Mutant notes: a nanobody against a DUF4258 domain-containing protein

The target is a DUF4258 domain-containing protein, and the chain used here may be only one domain of it. The binder is a nanobody, a single antibody domain that reaches its target mainly through three loops, CDR1, CDR2 and CDR3. Both the structures and the binding changes described below came from computer prediction; nothing was measured in the lab. Residues are numbered sequentially along each chain, not by an antibody scheme.

Target sequence: MRNEKITYRLHSVKRMFERKISAEEVRYVLETGEAIEEYPDDTPYPSRLILGCYKGRIIHIVAANNRLDEEIIVITVYEPDPSEWDQECKKRIR

Starting nanobody: QVQLVESGGGLVQAGGSLRLSCTASGYPVSIILMAWYRQAPGKERELVAAILESGSTRYADSVKGRFTISRDNTKNTVSLQMDSLKPEDTAVYYCNAFLENKRRGTATEFWGQGTQVTVSS

This is the structural model for those sequences.
Amino acid sequence: MRNEKITYRLHSVKRMFERKISAEEVRYVLETGEAIEEYPDDTPYPSRLILGCYKGRIIHIVAANNRLDEEIIVITVYEPDPSEWDQECKKRIR
Amino acid sequence: QVQLVESGGGLVQAGGSLRLSCTASGYPVSIILMAWYRQAPGKERELVAAILESGSTRYADSVKGRFTISRDNTKNTVSLQMDSLKPEDTAVYYCNAFLENKRRGTATEFWGQGTQVTVSS
Repeated sequence: MRNEKITYRLHSVKRMFERKISAEEVRYVLETGEAIEEYPDDTPYPSRLILGCYKGRIIHIVAANNRLDEEIIVITVYEPDPSEWDQECKKRIR
Repeated sequence: QVQLVESGGGLVQAGGSLRLSCTASGYPVSIILMAWYRQAPGKERELVAAILESGSTRYADSVKGRFTISRDNTKNTVSLQMDSLKPEDTAVYYCNAFLENKRRGTATEFWGQGTQVTVSS
């Protein structure tokens, strides 16, 4: 089983409340989702955009991985805007 | 060590009231988001009520008008007042919180151990 600690930037907690996204949904997406973009220059840790689907709901999470401390940092959580993403929510629309 | 300490569960007759409390203790922390969940035997855990640090609240439809979540700004305590209790409210109630560690500027999720609420008919 995964033993990584999950921490959250404060605005992501507020977005979860506002968008009615539970910590259970976040854990599900972090555990089962697909990284669709990488942000290697993000500081203090590289981050990535993860796509997941929980009970028909498509969710994007930007998360960084602090491998030294076995910690995943949730930077933001949202439902993709269909005007900004393709039909599968995997590629940005230019 | 940060801990969530729950109190207030028990046995009550239908139509009665209980008040659950959850206090965050440990290093300097503040409550960003606190929620009560419940799980009845054979059912999935469900959100009952939540309160954001701003005071904004959210309730499950099944408890609206009967349950009130509130926050004591001076004690890092969040309470759930449960009125007009029904047998279908019988469940283990869990305190869930996102607590900010001010030294790091991030929040971590914590769960209480759960407290049994039993409503007899």

In its modelled pose, the starting nanobody sat on a greasy patch of the target with charged residues around it. The centre of the patch was helical, with target residues Leu10, Val13, Met16 and Phe17. Binder Ile32 and Leu33 in CDR1 packed there, as did Ala50, Leu52 and Ser56 in CDR2. Binder Arg58, also in CDR2, packed on target Phe17 and Lys20, and its side chain hydrogen-bonded to the backbone of Phe17. From CDR3, binder Phe98 lay against target Tyr8, Val13 and Met16, Glu100 packed on Leu10, and Ala107 paired backbone to backbone with Tyr8, a strand residue. Charge pairs surrounded this core: binder Glu44 with target Lys55, binder Arg104 with target Glu71, and binder Glu109 with target Arg27. Arg104 also sat near target Lys5, which has the same charge. Each mutant below was built on the working design, meaning the best design up to that point, and was compared with it.

The first mutant carried Gly105→Ile, in CDR3. It was predicted to bind more weakly, so the starting nanobody remained the working design. Gly105 had only grazed target Leu10, and Ile105 did little more, lightly touching Arg9 and Leu10. The larger greasy side chain found no firm packing, and an oily group beside a charged arginine may simply have been a poor match.

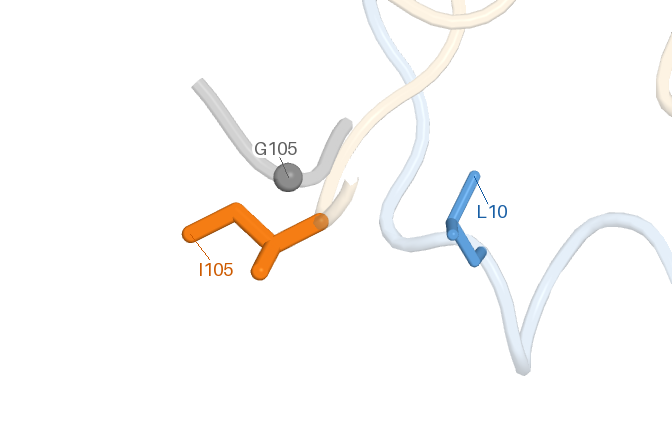
Close-up of Gly105→Ile near target Leu10, with the old side chain in gray, the new one in orange and the target residue in blue. In every panel, a dashed line is a polar contact in that particular model; the text follows the consensus of the predictions, so the two can differ.

The next mutant combined Leu33→Phe/Thr106→Tyr, one mutation in CDR1 and one in CDR3. Predicted affinity fell sharply, and the mutant was dropped. Leu33 had packed on target Val13 and Phe17, and Thr106 on target Tyr8. With both replaced by larger aromatic residues, the model could no longer place the nanobody with confidence, so there were no new contacts to read. Crowding is a plausible cause, since both side chains grew at buried or closely packed spots, but the pair does not show which one did the harm.

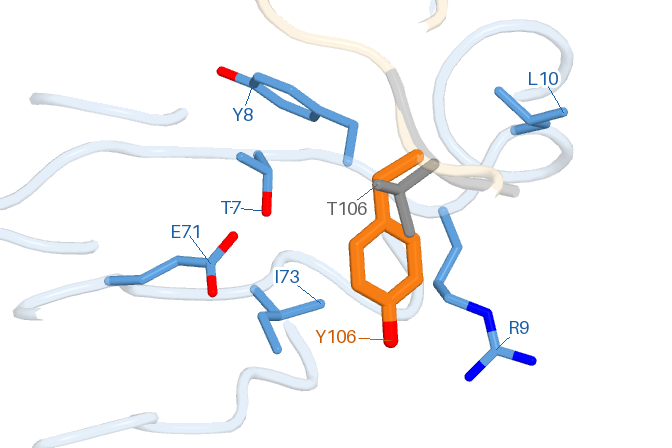
Close-up of Thr106→Tyr near target Thr7, Tyr8, Arg9, Leu10, Glu71 and Ile73.

Ile51→Gly/Arg58→Asn followed, both in CDR2. The modelled interaction got stronger, and this mutant became the working design. Ile51 had made no lasting contact with the target, and Gly51 only brushed Phe17. Asn58 kept what Arg58 had done: its side chain still hydrogen-bonded to the backbone of target Phe17, and it still packed on Phe17 and Lys20. The contacts therefore do not account for the gain. Losing a positive charge beside target Lys20 may have helped, but the two mutations were not separated.

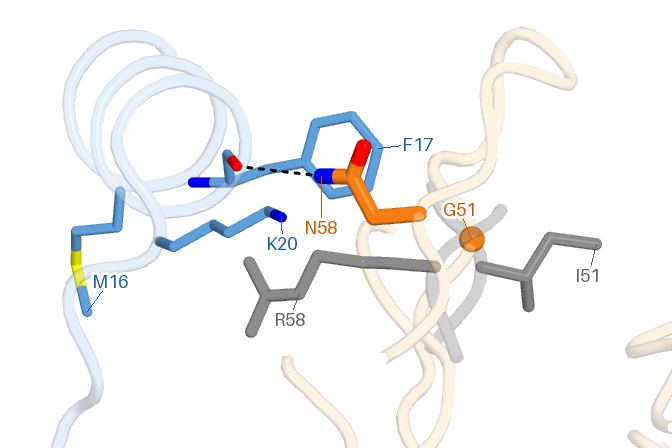
Close-up of Ile51→Gly and Arg58→Asn near target Met16, Phe17 and Lys20.

The mutant after that carried Val29→Ile/Leu99→Val/Gly105→Asp, the first in CDR1 and the others in CDR3. It was predicted to improve binding and was carried forward as the new working design. Residues 29 and 99 had no steady contact with the target before or after. Asp105 did: where Gly105 had only skimmed target Arg9 and Leu10, Asp105 formed a salt bridge with Arg9, paired backbone to backbone with Leu10 and packed on it. A negative side chain facing a positive one is a sensible reason for the computed gain, though the two quieter mutations may have contributed. Binder Ile32 now also reached target Lys14.

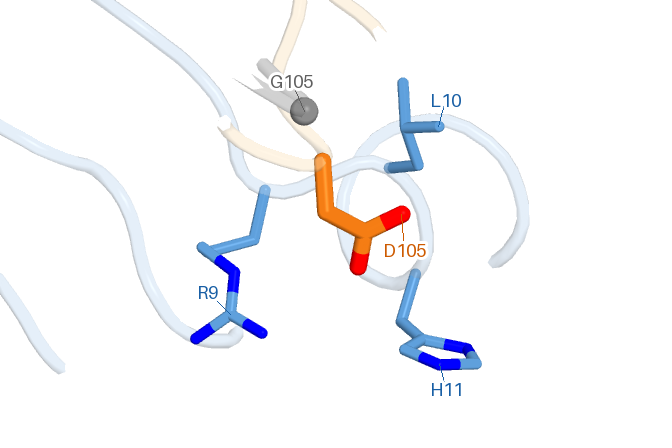
Close-up of Gly105→Asp near target Arg9, Leu10 and His11.

Gly51→Ser/Leu52→Ile/Asn58→Ile was tried next, all within CDR2. Computed binding went down, and the working design stood. Ser51 touched target Phe17 as lightly as Gly51 had. Ile52 still packed on Phe17 and added Lys14. At position 58, Ile kept the packing on Phe17 and Lys20 but lost the side-chain hydrogen bond to the backbone of Phe17. A purely greasy side chain cannot make that bond, which is the likeliest reason for the drop, although three mutations changed together.

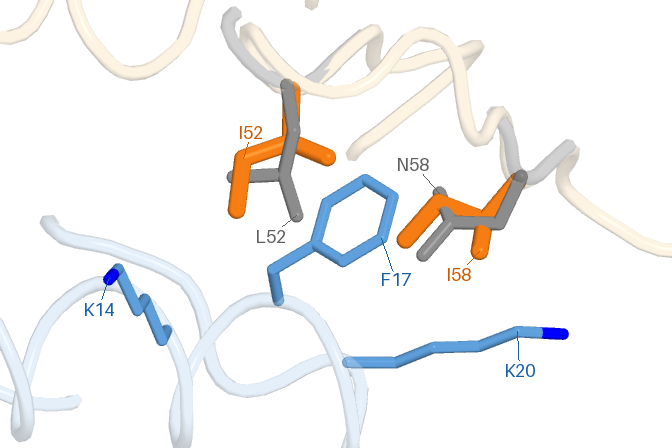
Close-up of Leu52→Ile and Asn58→Ile near target Lys14, Phe17 and Lys20.

Ala107→Leu, in CDR3, was made alone. Predicted affinity was essentially unchanged, and the mutation was not kept. Leu107 held on to the backbone pairing with target Tyr8 and also packed on Tyr8, Leu10 and Val13. In exchange, binder Ile32 lost its packing on target Val13 and Lys14, and binder Asp105 lost its backbone pairing with Leu10. The new greasy contacts seem to have been offset by those lost nearby.

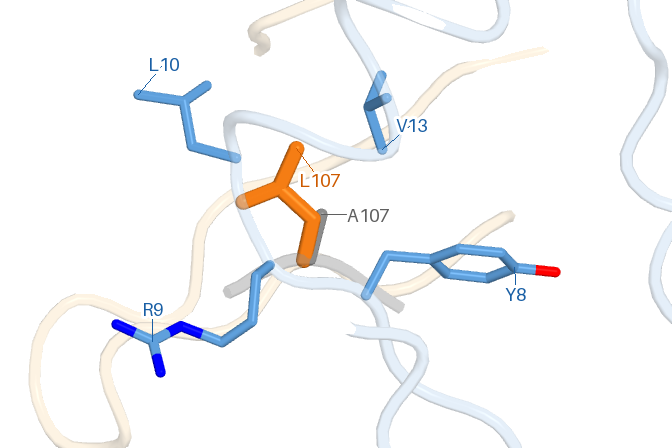
Close-up of Ala107→Leu near target Tyr8, Arg9, Leu10 and Val13.

The same CDR3 mutation was then paired with one in CDR2, as Gly51→Arg/Ala107→Leu. Again the model saw no real change in binding, and the working design stayed as it was. Arg51 only brushed target Phe17, just as Gly51 had, so the long charged side chain found no partner. Leu107 made the same added contacts as before, with the same losses at binder Ile32 and Asp105. The backbone of Asp105 now hydrogen-bonded to target Arg9, with no visible benefit to the prediction.

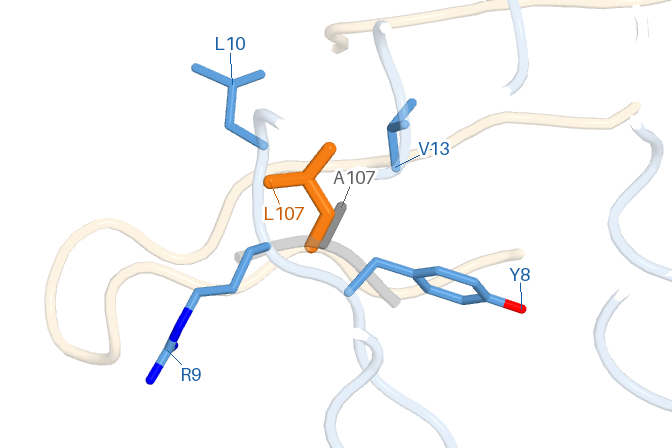
Close-up of Ala107→Leu, in the mutant that also carried Gly51→Arg, near target Tyr8, Arg9, Leu10 and Val13.

Ile32→Phe/Asn58→Lys/Asp105→Glu changed one residue in each CDR. The modelled interaction was about as strong as before, and none of the three was carried forward. Phe32 kept target Leu10 and Val13 but let go of Lys14. Lys58 packed on target Phe17, Glu18 and Lys20 but lost the side-chain hydrogen bond to the backbone of Phe17. Glu105 kept the backbone pairing with target Leu10 but not the salt bridge with Arg9, even though its charge is the same as that of Asp. Why these losses cost nothing overall is unclear from the contacts. The result also leaves the importance of the charge at position 58 open, since Lys58 restored a positive charge near Lys20.

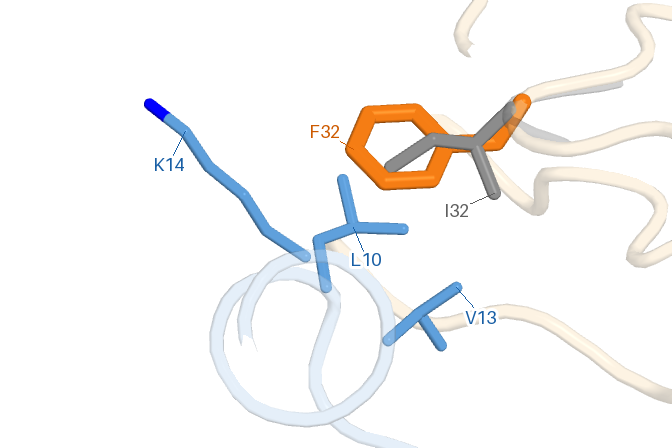
Close-up of Ile32→Phe near target Leu10, Val13 and Lys14.

Tyr59→Glu/Phe98→Trp/Arg104→Trp put one mutation at the end of CDR2 and two in CDR3. It was predicted to bind about as tightly as the working design, which was retained. Position 59 bonds to target Lys20 through its backbone, and that bond survived the change of side chain. Trp98 still packed on target Tyr8, Val13 and Met16 and added Ala23, as might be expected of a larger aromatic ring. Trp104 had no steady contact, so the salt bridge between binder Arg104 and target Glu71 was gone. That loss did not show in the overall result, though the wider reach of Trp98 may have masked it.

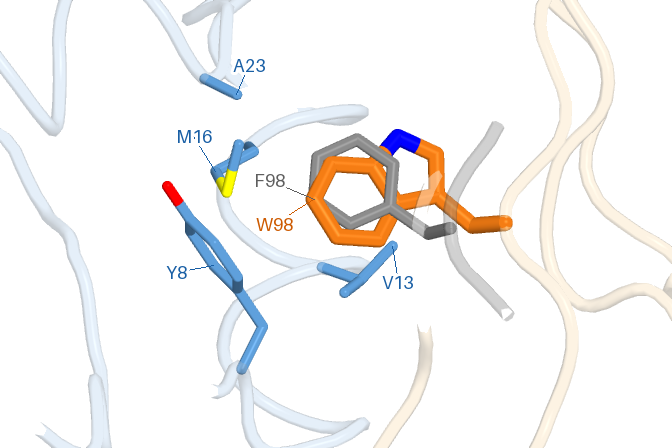
Close-up of Phe98→Trp near target Tyr8, Val13, Met16 and Ala23.

Ile32→Lys/Thr57→Met came next, in CDR1 and CDR2. The mutant was predicted to impair binding and was set aside. Ile32 had packed on target Leu10, Val13 and Lys14; Lys32 kept only Val13. Met57 merely grazed target Phe17, much as Thr57 had. The likelier source of the loss is position 32, where a positive charge was brought to a greasy surface next to target Lys14, but the mutations were not tested apart.

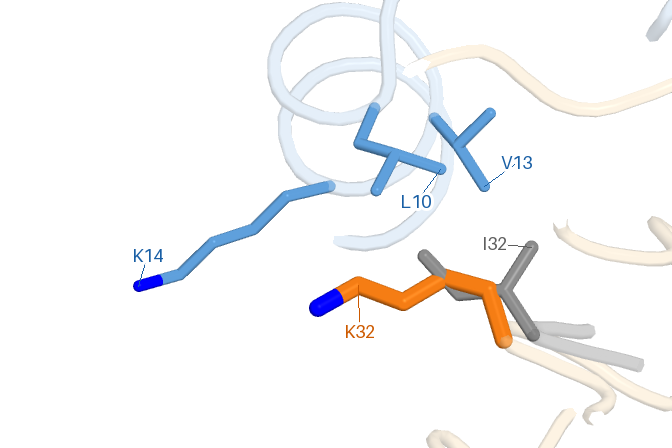
Close-up of Ile32→Lys near target Leu10, Val13 and Lys14.

Leu33→His/Phe98→Glu/Arg104→Tyr altered CDR1 once and CDR3 twice. Predicted affinity fell by a large margin, and the working design was left alone. Leu33 and Phe98 had both rested on the greasy helix, while Arg104 held target Glu71. The model lost confidence in where the nanobody sat, so the new side chains have no reliable contacts. Putting a charged Glu where an aromatic ring had been buried against target Val13 and Met16 is a likely contributor, though not an isolated one.

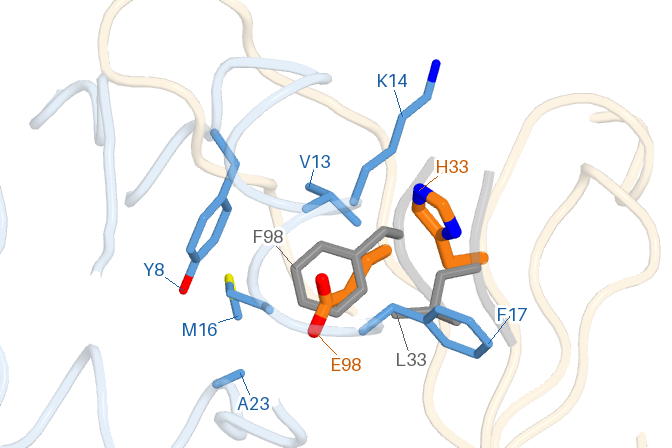
Close-up of Leu33→His and Phe98→Glu, laid onto the earlier design's pose, near target Tyr8, Val13, Lys14, Met16, Phe17 and Ala23.

Glu98 appeared again in Ile32→Val/Phe98→Glu/Glu109→Asp, this time with different partners. Computed binding went down steeply, and the mutant was discarded. Once more no trustworthy placement emerged. Val32 and Asp109 are mild changes, each keeping the character of the residue it replaced, so the charged residue at 98 is the stronger suspect. It is still an inference, because Glu98 was never tried alone.

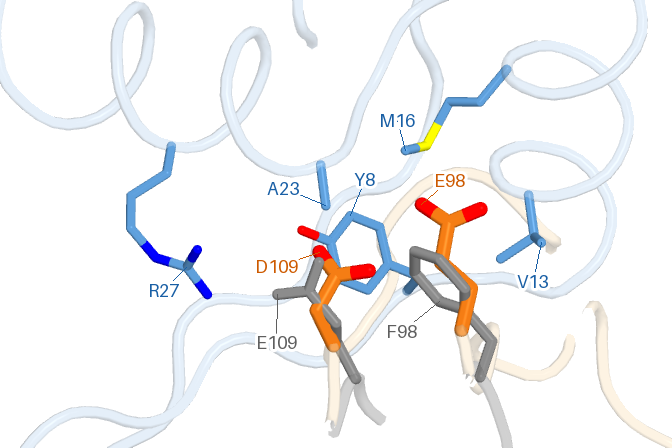
Close-up of Phe98→Glu and Glu109→Asp, laid onto the earlier design's pose, near target Tyr8, Val13, Met16, Ala23 and Arg27.

Asp105→Tyr/Glu109→Lys replaced two acidic residues of CDR3. The mutant was predicted to bind more weakly, and the working design kept its place. Tyr105 only skimmed target Arg9 and Leu10, giving up both the salt bridge and the backbone pairing. Lys109 still packed on target Ala23 but lost the salt bridge with Arg27, which it now faced with a like charge. Removing negative charge opposite two target arginines fits the drop. Binder Tyr37 gained a side-chain hydrogen bond to the backbone of Ala23, but this did not make up for it.

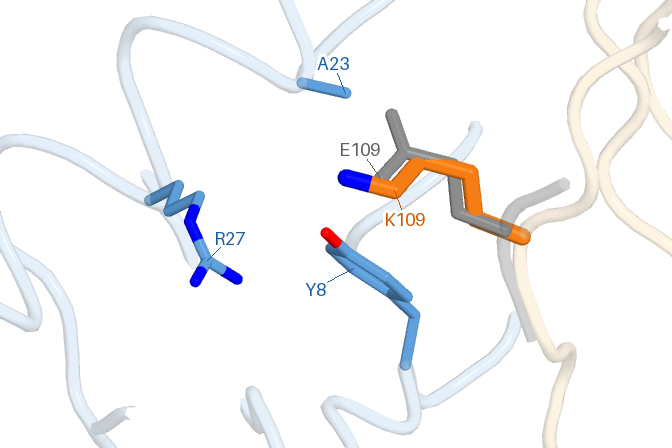
Close-up of Glu109→Lys near target Tyr8, Ala23 and Arg27.

Ile32→Met/Glu100→Thr paired CDR1 with CDR3. The modelled interaction became much weaker, and neither mutation was kept. Met32 had no steady contact with the target, while Thr100 still packed on target Leu10 as Glu100 had. The damage spread further: binder Arg45 lost its salt bridge with target Glu24, Arg104 lost the one with Glu71, and Phe98 no longer packed on Met16. The contacts show a looser interface but not which mutation loosened it.

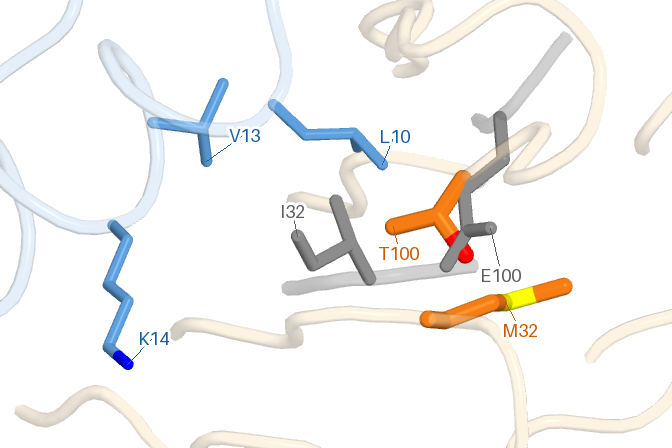
Close-up of Ile32→Met and Glu100→Thr near target Leu10, Val13 and Lys14.

Leu52→Trp, in CDR2, was a single mutation. It made no appreciable difference to predicted affinity, and Leu52 stayed. Trp52 packed on target Val13 and Lys14 as well as Phe17, the only one of these that Leu52 had reached. Binder Ile32, however, lost its own packing on Val13 and Lys14. The large ring probably took over contacts that Ile32 already supplied.

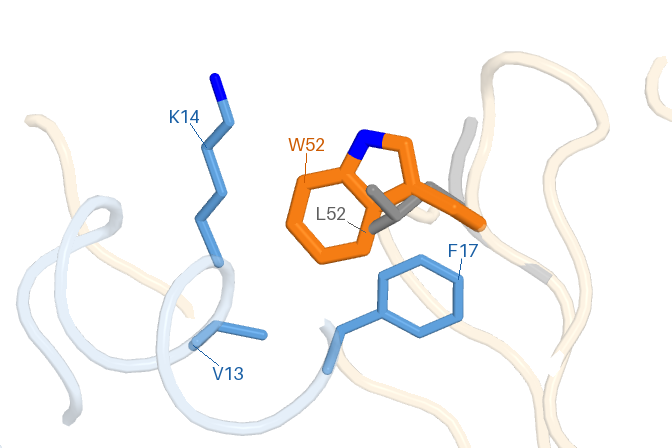
Close-up of Leu52→Trp near target Val13, Lys14 and Phe17.

Gly51→Ser/Thr108→Ile joined a CDR2 mutation to one in CDR3. Computed binding held level, and the working design was unchanged. Ser51 brushed target Phe17 and Ile108 lightly touched target Ile6 and Thr7, just as the residues they replaced had done. With so little contact at either place, a flat result is unsurprising. It also suggests that Ser51 was not the main problem in the earlier CDR2 triple mutant.

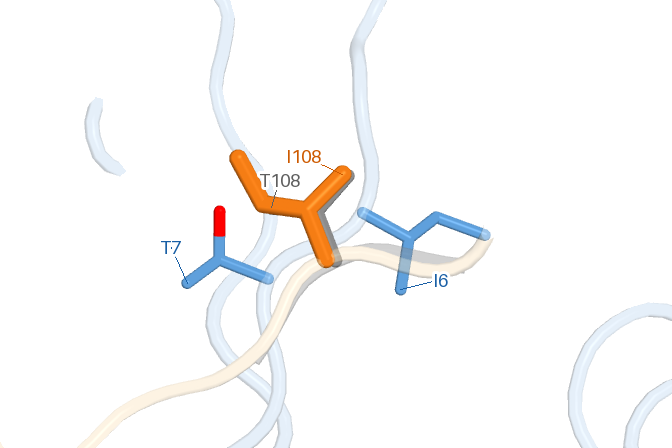
Close-up of Thr108→Ile near target Ile6 and Thr7.

Ile32→Leu/Glu109→Trp again changed CDR1 and CDR3 together. Binding was predicted to be far weaker, and the mutant went no further. Leu32 kept only target Val13. Trp109 packed on target Tyr8 and Ala23 but had no charge with which to hold Arg27, so that salt bridge disappeared. Binder Asp105 also lost its backbone pairing with target Leu10. The missing negative charge is a reasonable explanation, but Leu32 cannot be cleared.

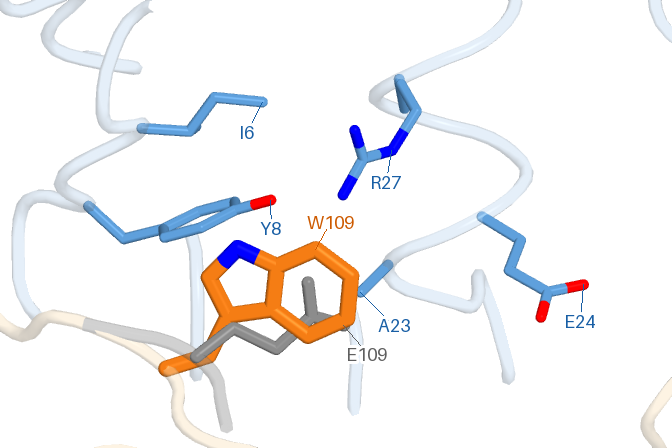
Close-up of Glu109→Trp near target Ile6, Tyr8, Ala23, Glu24 and Arg27.

Phe98→Tyr, in CDR3, was made by itself. Predicted affinity rose, and this mutant became the working design. Tyr98 still packed on target Tyr8 and Val13 but no longer on Met16, and its added hydroxyl showed no hydrogen bond to the target. The new contacts appeared elsewhere: binder Tyr37 packed on target Ala23 and hydrogen-bonded to its backbone, and binder Thr108 hydrogen-bonded to target Thr7. The improvement may come from these neighbours settling into place, since Tyr98's own contacts do not explain it.

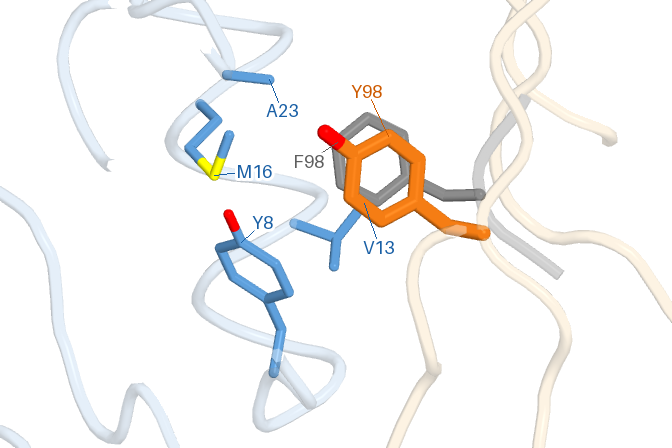
Close-up of Phe98→Tyr near target Tyr8, Val13, Met16 and Ala23.

Ile32→Asp, in CDR1, was tested alone on the Tyr98 design. The model predicted no meaningful change, and Ile32 was retained. Asp32 packed only on target Leu10, losing Val13 and Lys14, and binder Glu109 lost a hydrogen bond to target Tyr8. A negative charge near Lys14 may have balanced the lost greasy packing, although no salt bridge was seen.

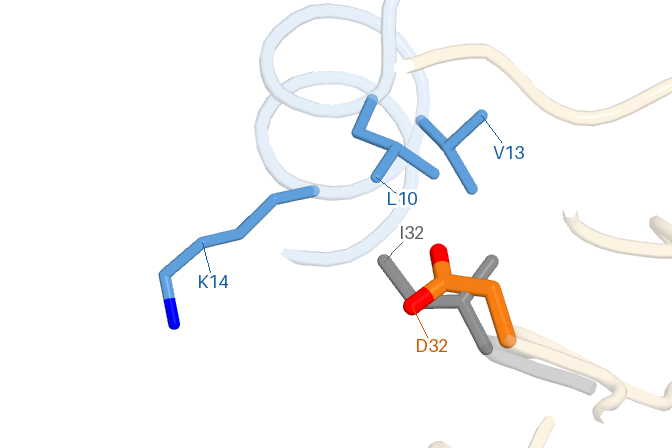
Close-up of Ile32→Asp near target Leu10, Val13 and Lys14.

The best design overall was therefore the Phe98→Tyr mutant, which also carried Ile51→Gly, Arg58→Asn, Val29→Ile, Leu99→Val and Gly105→Asp. It was predicted to bind far more tightly than the starting nanobody, in a pose the model placed with confidence.

Final nanobody: QVQLVESGGGLVQAGGSLRLSCTASGYPISIILMAWYRQAPGKERELVAAGLESGSTNYADSVKGRFTISRDNTKNTVSLQMDSLKPEDTAVYYCNAYVENKRRDTATEFWGQGTQVTVSS

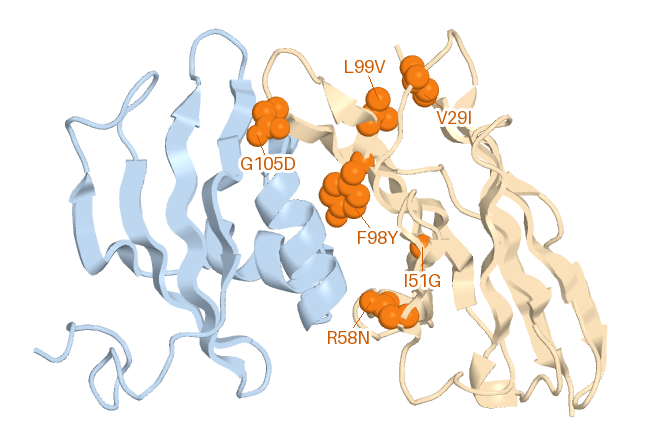
The whole final complex, with the target in pale blue, the binder in pale orange and the side chains that differ from the start as orange spheres.

Taken together, the predictions favor a binder that covers the target's greasy helix around Leu10, Val13 and Phe17 and answers the positive charges around it. At binder position 98, they favor an aromatic side chain. Tyr did best and Trp was tolerated in company, while both mutants with Glu there collapsed, though each carried other mutations. Position 33 appears to want its medium-sized greasy Leu against Val13 and Phe17, since the mutants with Phe or His fared very badly, again never alone. Position 52 is more forgiving: Trp matched Leu without improving on it.

Position 58 seems best served by a small polar side chain such as Asn, which can bond to the backbone of target Phe17. The greasy Ile was in a weaker mutant, while Lys was in one that held level, so this is a preference and not a rule. At 105, Asp facing target Arg9 is favored over greasy or aromatic residues, and Glu was tolerated in a combination. At 109, the predictions favor keeping Glu opposite target Arg27; the mutants with Lys, Trp or Asp all did worse, but none tested that position alone.

Position 32 is harder to read. Asp alone cost nothing, so its greasy packing is not strictly required, yet the mutants with Lys, Met, Leu or Val there all lost predicted affinity alongside other changes. Lys is the least attractive choice, because it brings positive charge towards target Lys14. Finally, extra bulk is not a gain in itself: Leu107 and Trp52 both added contacts, while binder Ile32 gave some up, and predicted affinity stayed where it was.